Interviewer: The binder covers a largely helical surface, with adjoining loops, on the BRCT domain of Ruminiclostridium cellulolyticum DNA ligase.

The target is: QSEQIFENLNFVITGSVEQFKNRDELKDVIEEKGGKVTGAVTSKTNYLINNDNMSNSSKNKKAKELNISIITEAQFLEWLNNGVRPE

The starting nanobody is: QVQLVETGGGLVQPGGSLRLSCTASGFSYSLLDMHWVRQAPGKGLEWLSSIELAGNRTSYADSVKGRFTISRDNAKNTLYLQMNSLQPDDTAVYFCARIRSKYDLLGKSYWGQGTQVTVSS

Modelled complex:
């Protein structure tokens, strides 16, 4: 039975990726595990993935305003490798 | 460019066994779940099995559970399907696949050209 660890979780991806080949590959992984990837940070967003989580990008600023967790690709991979649903 | 190459098919008698292999390139193989899918003559695509990126969790369609075993070797970017107790109904083209959802095999997916398995006396 496939584990849908990201079911009902909304992600936004910004910035470059280092472990995945590109953002589309990261998006595919999120969606395969039941998650959703959208283009804009909103109050429905659970996580913003950005390897430069200290930057002044508009998406980082929006996430901070909405109290949305900003995580790196490395933090995302810990969940993926361990098969653990994030909070 | 994503490439998936299946090998190991052939003609086998009922009750026999085959081991399929799939080599992968052009994507981050060790970070993605992988799947086997087959298409029997005149039929649609049938999802058979999935294995998570680390190899610790697997799942199988009821039609093959107990007879087929999926495995992977991430160091070699290779996916395997051990098929035992083969029957004529297992005759199909077998694809390894990188799929978005096992519930929508026609969606965004990548697979190779497939390898023919024929089970006949």
């Amino acid at each position: 039975q496939s584990e849908q660890i990201f079911e009902n979780l909304n992600f936004v991806i910004t910035g470059s990726v280092e472990q995945f080949k590109n953002r589309d590959e990261l998006k595919d992984v999120i969606e395969e595990k039941g998650g959703k990837v959208t283009g804009a940070v909103t109050s429905k967003t659970n996580y913003l993935i950005n390897n430069d989580n200290m930057s002044n990008s508009s998406k980082n600023k929006k996430a901070k305003e909405l109290n949305i967790s900003i995580i790196t690709e490395a933090q995302f991979l810990e969940w993926l490798n361990n098969g653990v649903r994030p909070e | 460019q994503v490439q998936l190459v299946e090998t190991g098919g052939g003609l086998v008698q009922p009750g026999g066994s085959l081991r399929l292999s799939c080599t992968a390139s052009g994507f981050s193989y060790s970070l993605l779940d992988m799947h086997w899918v087959r298409q029997a003559p005149g039929k649609g695509l049938e999802w058979l099995s999935s294995i998570e990126l680390a190899g610790n969790r697997t799942s199988y369609a009821d039609s093959v559970k107990g007879r087929f075993t999926i495995s992977r070797d991430n160091a070699k970017n290779t996916l395997y399907l051990q098929m035992n107790s083969l029957q004529p109904d297992d005759t199909a083209v077998y694809f390894c696949a990188r799929i978005r959802s096992k519930y929508d095999l026609l969606g965004k997916s990548y697979w190779g050209q497939g390898t023919q398995v024929t089970v006949s006396s």

Designer: Every structure and binding effect here is computed rather than measured. Numbering is sequential along each chain, not an antibody scheme. Mutations are always in the binder, and each candidate is built on and compared with the best design so far, the template.

Interviewer: R57->S in CDR2 and I99->Y in CDR3 replace residues that graze target E3 and E32, respectively. Gain or loss?

Designer: A predicted gain, so this becomes the template. S57 brushes target Q1, Y99 packs against target D28 and E32, and binder R100 and S101 hydrogen-bond to E32. That apparently outweighs losing the salt bridges from binder R98 and K108 to D28, though neither mutation is isolated here.

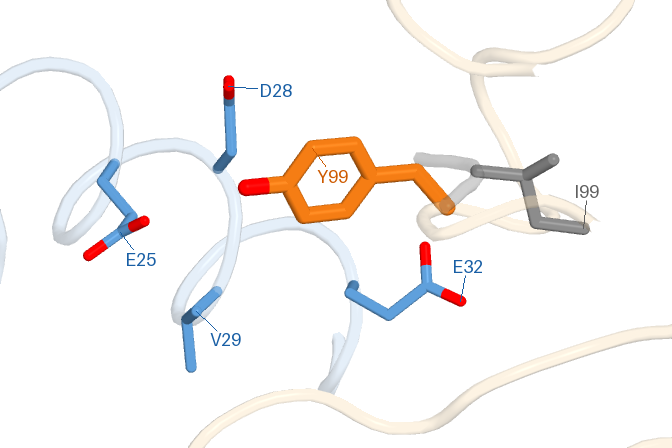
I99->Y near target E25, D28, V29 and E32, with the old side chain gray, the new orange and target residues blue. Throughout, dashed lines are the polar contacts of just the one model drawn; some don't hold up in repeat predictions, and the text doesn't count them.

Interviewer: Y99->M replaces the ring lying against target D28 and E32. What affinity change is expected?

Designer: A decrease. Methionine only skims E32, and binder R100 and S101 lose their hydrogen bonds, although R98 regains its bridge. The ring probably helps position CDR3.

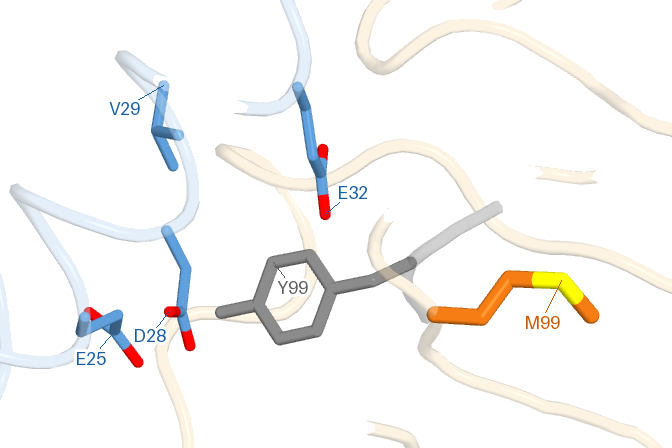
Y99->M near target E25, D28, V29 and E32.

Interviewer: R100->L changes a CDR3 residue whose backbone bonds to target E32. How does it bind?

Designer: Far more weakly than the template, by prediction, with no reliable placement. Leucine has the same backbone, so that bond doesn't explain it; positive charge may matter beside this acidic helix.

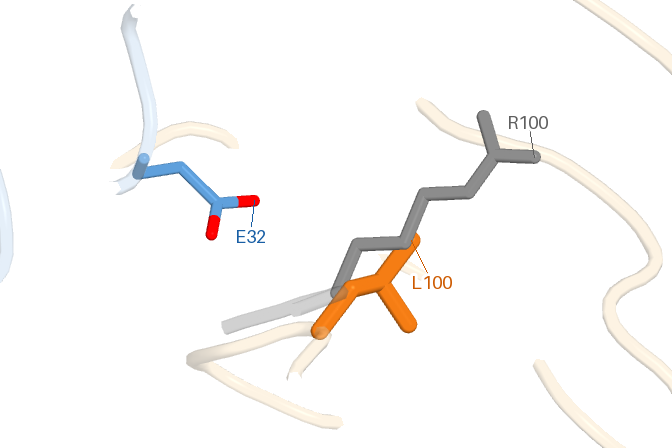
R100->L overlaid on the template's pose, with target E32.

Interviewer: L31->F comes with S57->D. L31, in CDR1, nestles against target Q19, F20 and L77, while S57 brushes target Q1. Gain or loss?

Designer: A large predicted loss, leaving the pose uncertain. Phenylalanine may crowd its site, or aspartate may repel target E3.

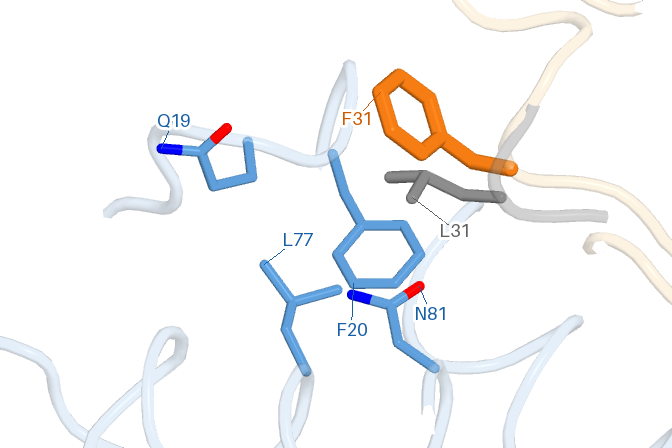
L31->F on the template's pose, with target Q19, F20, L77 and N81.

Interviewer: Take D33->Q with S57->Q. D33, in CDR1, pairs with target K33 but lies near like-charged E32; S57 grazes target Q1. What happens to affinity?

Designer: A steep decrease is expected, and no dependable complex emerges. Losing the salt bridge is a plausible cause, but the mutations can't be separated.

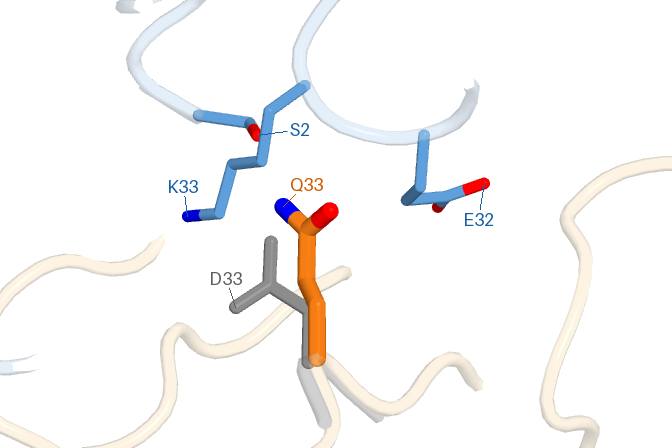
D33->Q on the template's pose, with target S2, E32 and K33.

Interviewer: L53->F enlarges a CDR2 residue resting on target L80. How does binding compare?

Designer: It is modelled as weaker. Phenylalanine reaches both L80 and N81 of the target, so the contacts offer no clear reason.

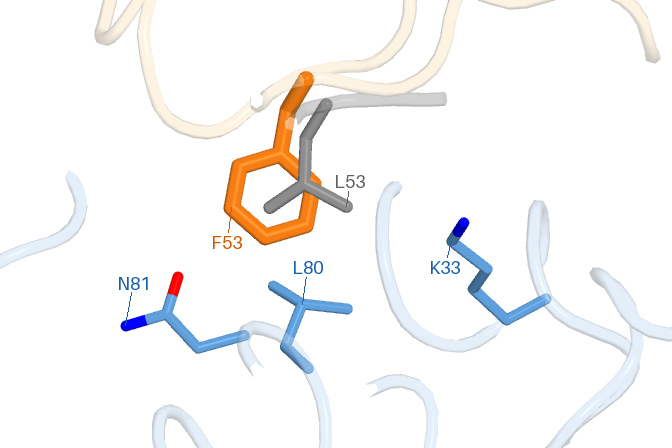
L53->F near target K33, L80 and N81.

Interviewer: L31->I with L53->F alters the leucine against target Q19, F20 and L77 and the one against L80. Does binding gain or lose?

Designer: It loses heavily in the prediction, with no trustworthy pose. L53->F alone costs less, suggesting that isoleucine's branching near the backbone suits position 31 poorly.

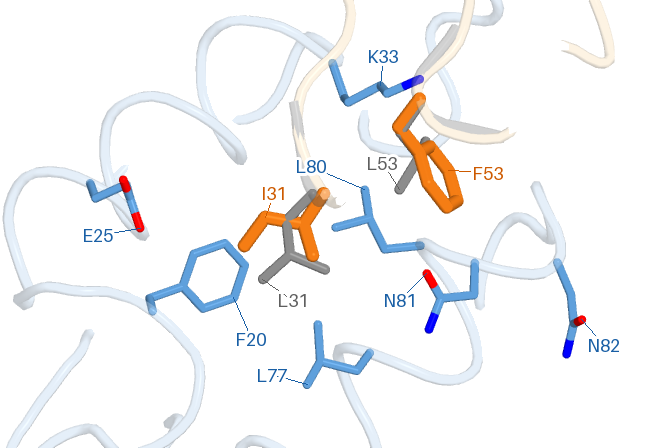
L31->I and L53->F on the template's pose, with target F20, E25, K33, L77, L80, N81 and N82.

Interviewer: F27->R replaces a CDR1 ring lightly touching target K21 and E25. What is expected of affinity?

Designer: A large decrease, and the binder's placement is unresolved. Such slight contacts don't account for it; perhaps the ring supports CDR1's shape.

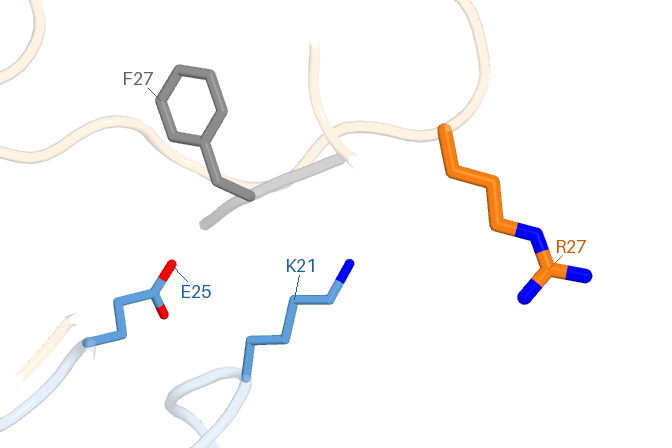
F27->R on the template's pose, with target K21 and E25.

Interviewer: S59->Y accompanies R100->I. S59, in CDR2, has no steady partner, and R100's backbone bonds to target E32. How does this candidate bind?

Designer: Much more weakly, the prediction says, without a convincing pose. That echoes the earlier hydrophobic replacement of R100, though the tyrosine may contribute.

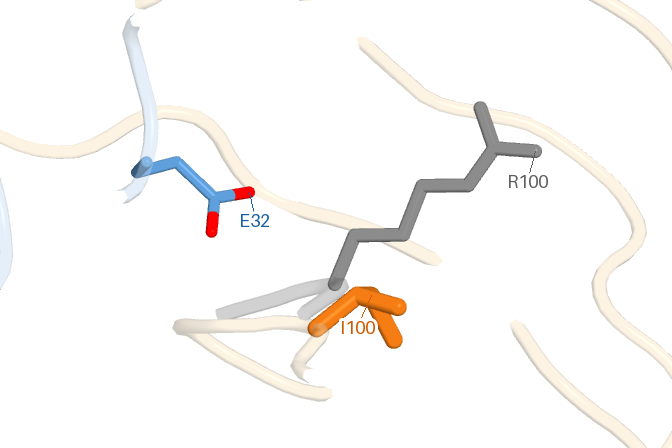
R100->I on the template's pose, with target E32.

Interviewer: L31->W alone changes the leucine against target Q19, F20 and L77. Gain or loss?

Designer: A large computed loss, with no settled arrangement. Taken with the phenylalanine and isoleucine candidates, it suggests this site needs leucine's shape as well as its hydrophobicity.

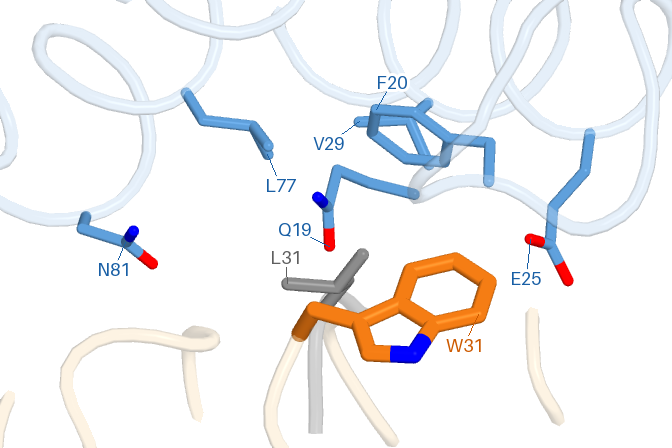
L31->W on the template's pose, with target Q19, F20, E25, V29, L77 and N81.

Interviewer: Y99->R and Y110->W are both in CDR3, where Y99 lies against target D28 and E32, and Y110 skims D28. How should affinity change?

Designer: A sharp decrease is predicted, and new contacts can't be trusted. Opposite charge may be no substitute for the ring's packing, or tryptophan may disturb the loop.

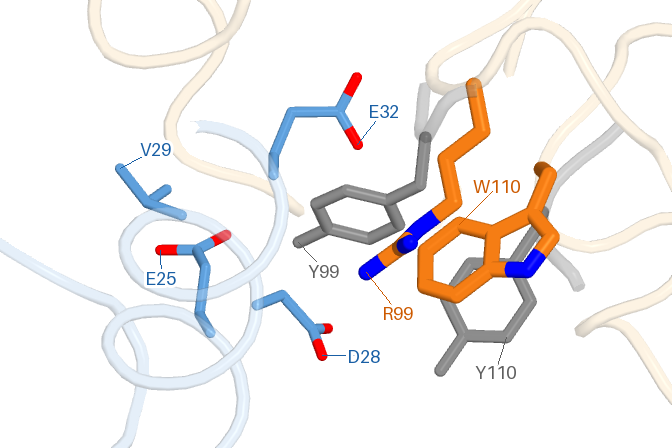
Y99->R and Y110->W with target E25, D28, V29 and E32.

Interviewer: Consider S28->T with Y99->I. S28, in CDR1, hydrogen-bonds to target E25, and Y99 covers target D28 and E32. How does binding compare?

Designer: It is predicted to be weaker. T28 keeps those bonds and adds one to target K21's backbone, but I99 merely grazes E32. Binder R98 and R100 regain salt bridges while CDR3's hydrogen bonds to E32 vanish. The resemblance to Y99->M points tentatively to the missing ring.

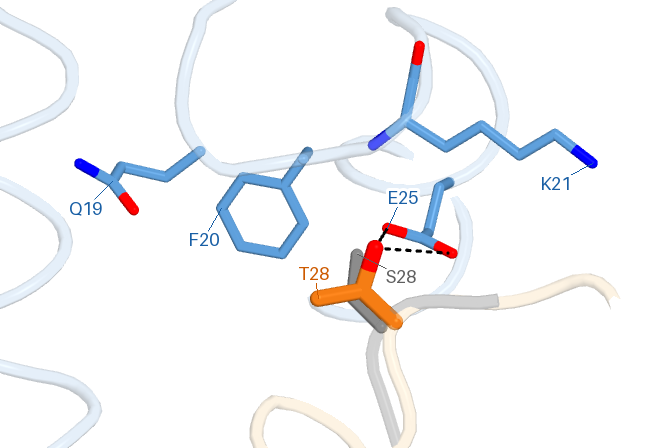
S28->T near target Q19, F20, K21 and E25.

Interviewer: S57->R restores the starting residue where serine brushes target Q1. Gain or loss?

Designer: A modelled gain, giving a new template. Arginine now forms a salt bridge with target E3, the likely benefit. Only I99->Y separates this candidate from the start, so tyrosine earns the earlier credit.

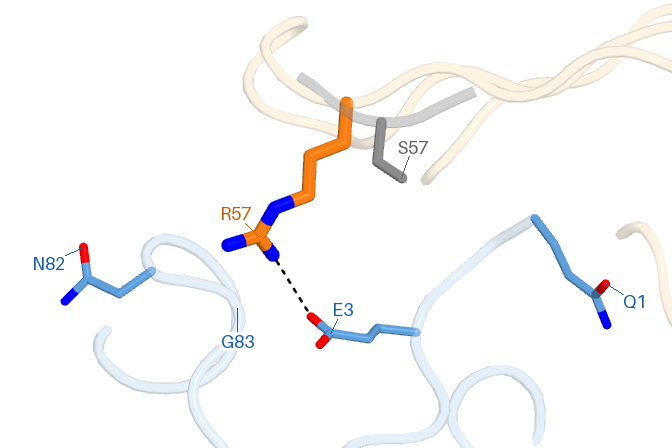
S57->R near target Q1, E3, N82 and G83.

Interviewer: On this template, R100->L again changes the residue whose backbone bonds to target E32. What is the expected affinity change?

Designer: A large decrease, with no credible pose. Hydrophobic residues seem ill suited to this position beside the target's acids.

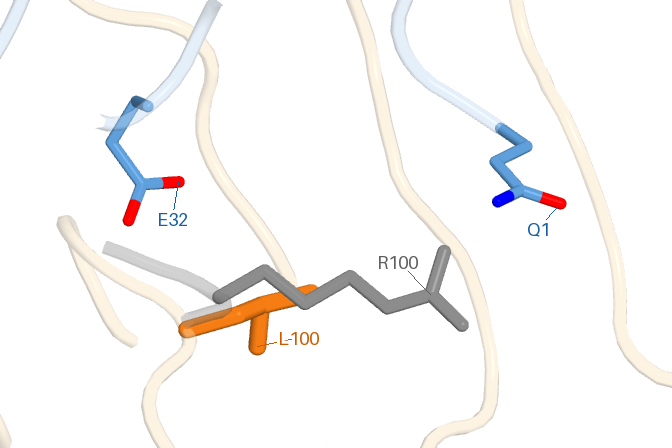
R100->L on the template's pose, with target Q1 and E32.

Interviewer: And L53->F, now that the leucine touches both target L80 and N81? How does it bind?

Designer: More weakly, as computed. The ring keeps both partners, binder H35 gains a hydrogen bond to target E32, and binder E52 is no longer close to target E3. These favorable-looking changes leave the result unexplained.

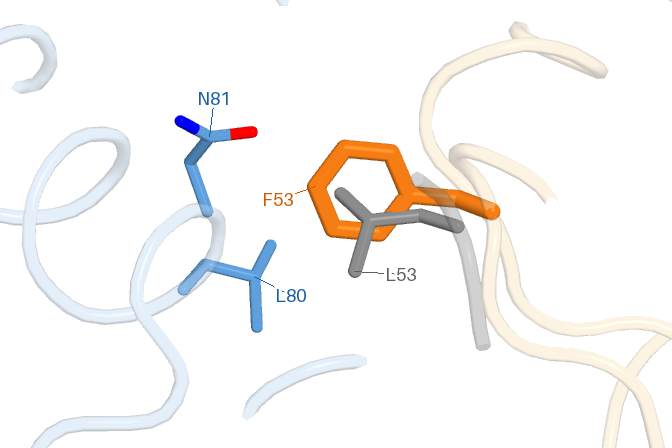
L53->F near target L80 and N81.

Interviewer: L32->K puts a charge in CDR1 where leucine rests against target E25 and V29. Gain or loss?

Designer: A large predicted loss. Lysine forms a salt bridge with target E32, but binder R100 and S101 lose their backbone bonds to it, and Y99 leaves target D28. Lysine probably competes with CDR3 for E32.

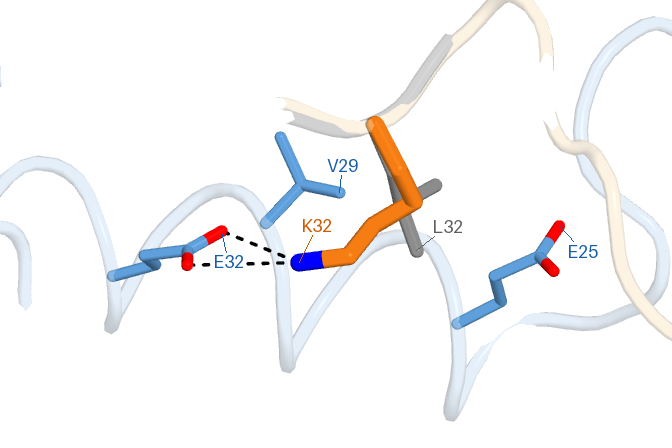
L32->K near target E25, V29 and E32.

Interviewer: S101->K replaces a CDR3 serine bonded to target E32 through backbone and side chain. Any expected affinity change?

Designer: None to speak of, so the template stays. Lysine keeps the backbone bond, lies along E32 and hydrogen-bonds to target Q4, seemingly an even trade.

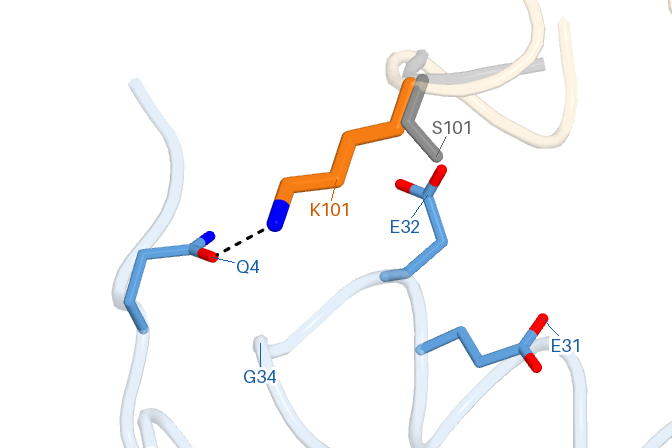
S101->K near target Q4, E31, E32 and G34.

Interviewer: E52->N neutralizes a CDR2 acid close to target E3. How does it bind against the template?

Designer: More tightly, by prediction, and it is kept. Asparagine lightly touches target N81, binder R57 bonds to target L80's backbone, and binder G26's backbone bonds to target K21. Relieving charge repulsion probably lets the loops settle.

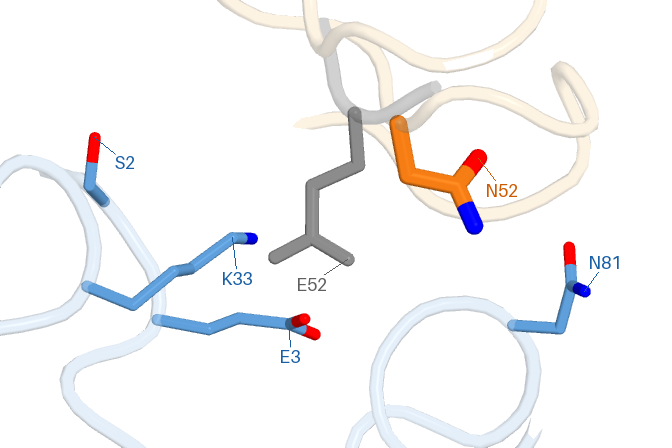
E52->N near target S2, E3, K33 and N81.

Interviewer: Which candidate ranks best overall?

Designer: The one carrying E52->N and I99->Y. It is predicted to bind far better than the start, with moderate confidence in its interface.

Its sequence is: QVQLVETGGGLVQPGGSLRLSCTASGFSYSLLDMHWVRQAPGKGLEWLSSINLAGNRTSYADSVKGRFTISRDNAKNTLYLQMNSLQPDDTAVYFCARYRSKYDLLGKSYWGQGTQVTVSS

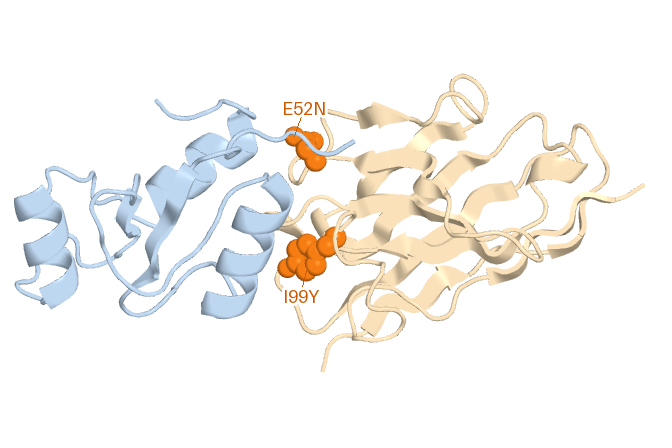
The whole final complex, target pale blue and binder pale orange, with side chains differing from the start as orange spheres.

Interviewer: What does this target want from a binder?

Designer: In CDR1, the predictions favor a small hydroxyl at 28 for target E25, leucine at 31 against target Q19, F20 and L77, leucine at 32 against target E25 and V29, and probably an acid at 33 for target K33. In CDR2, they favor neutral asparagine at 52 and arginine at 57 near target E3, with leucine at 53 against target L80 and N81. In CDR3, they favor tyrosine at 99 across target D28 and E32, arginine at 100, and backbone bonds from 100 and 101 to E32; serine or lysine serves at 101. Binder K102 pairs with target D28 and E31, though it is never varied.

They disfavor aromatic rings at 31 or 53, arginine replacing F27, hydrophobic residues at 100 and lysine at 32, where a new salt bridge comes at the expense of CDR3's hold on the helix.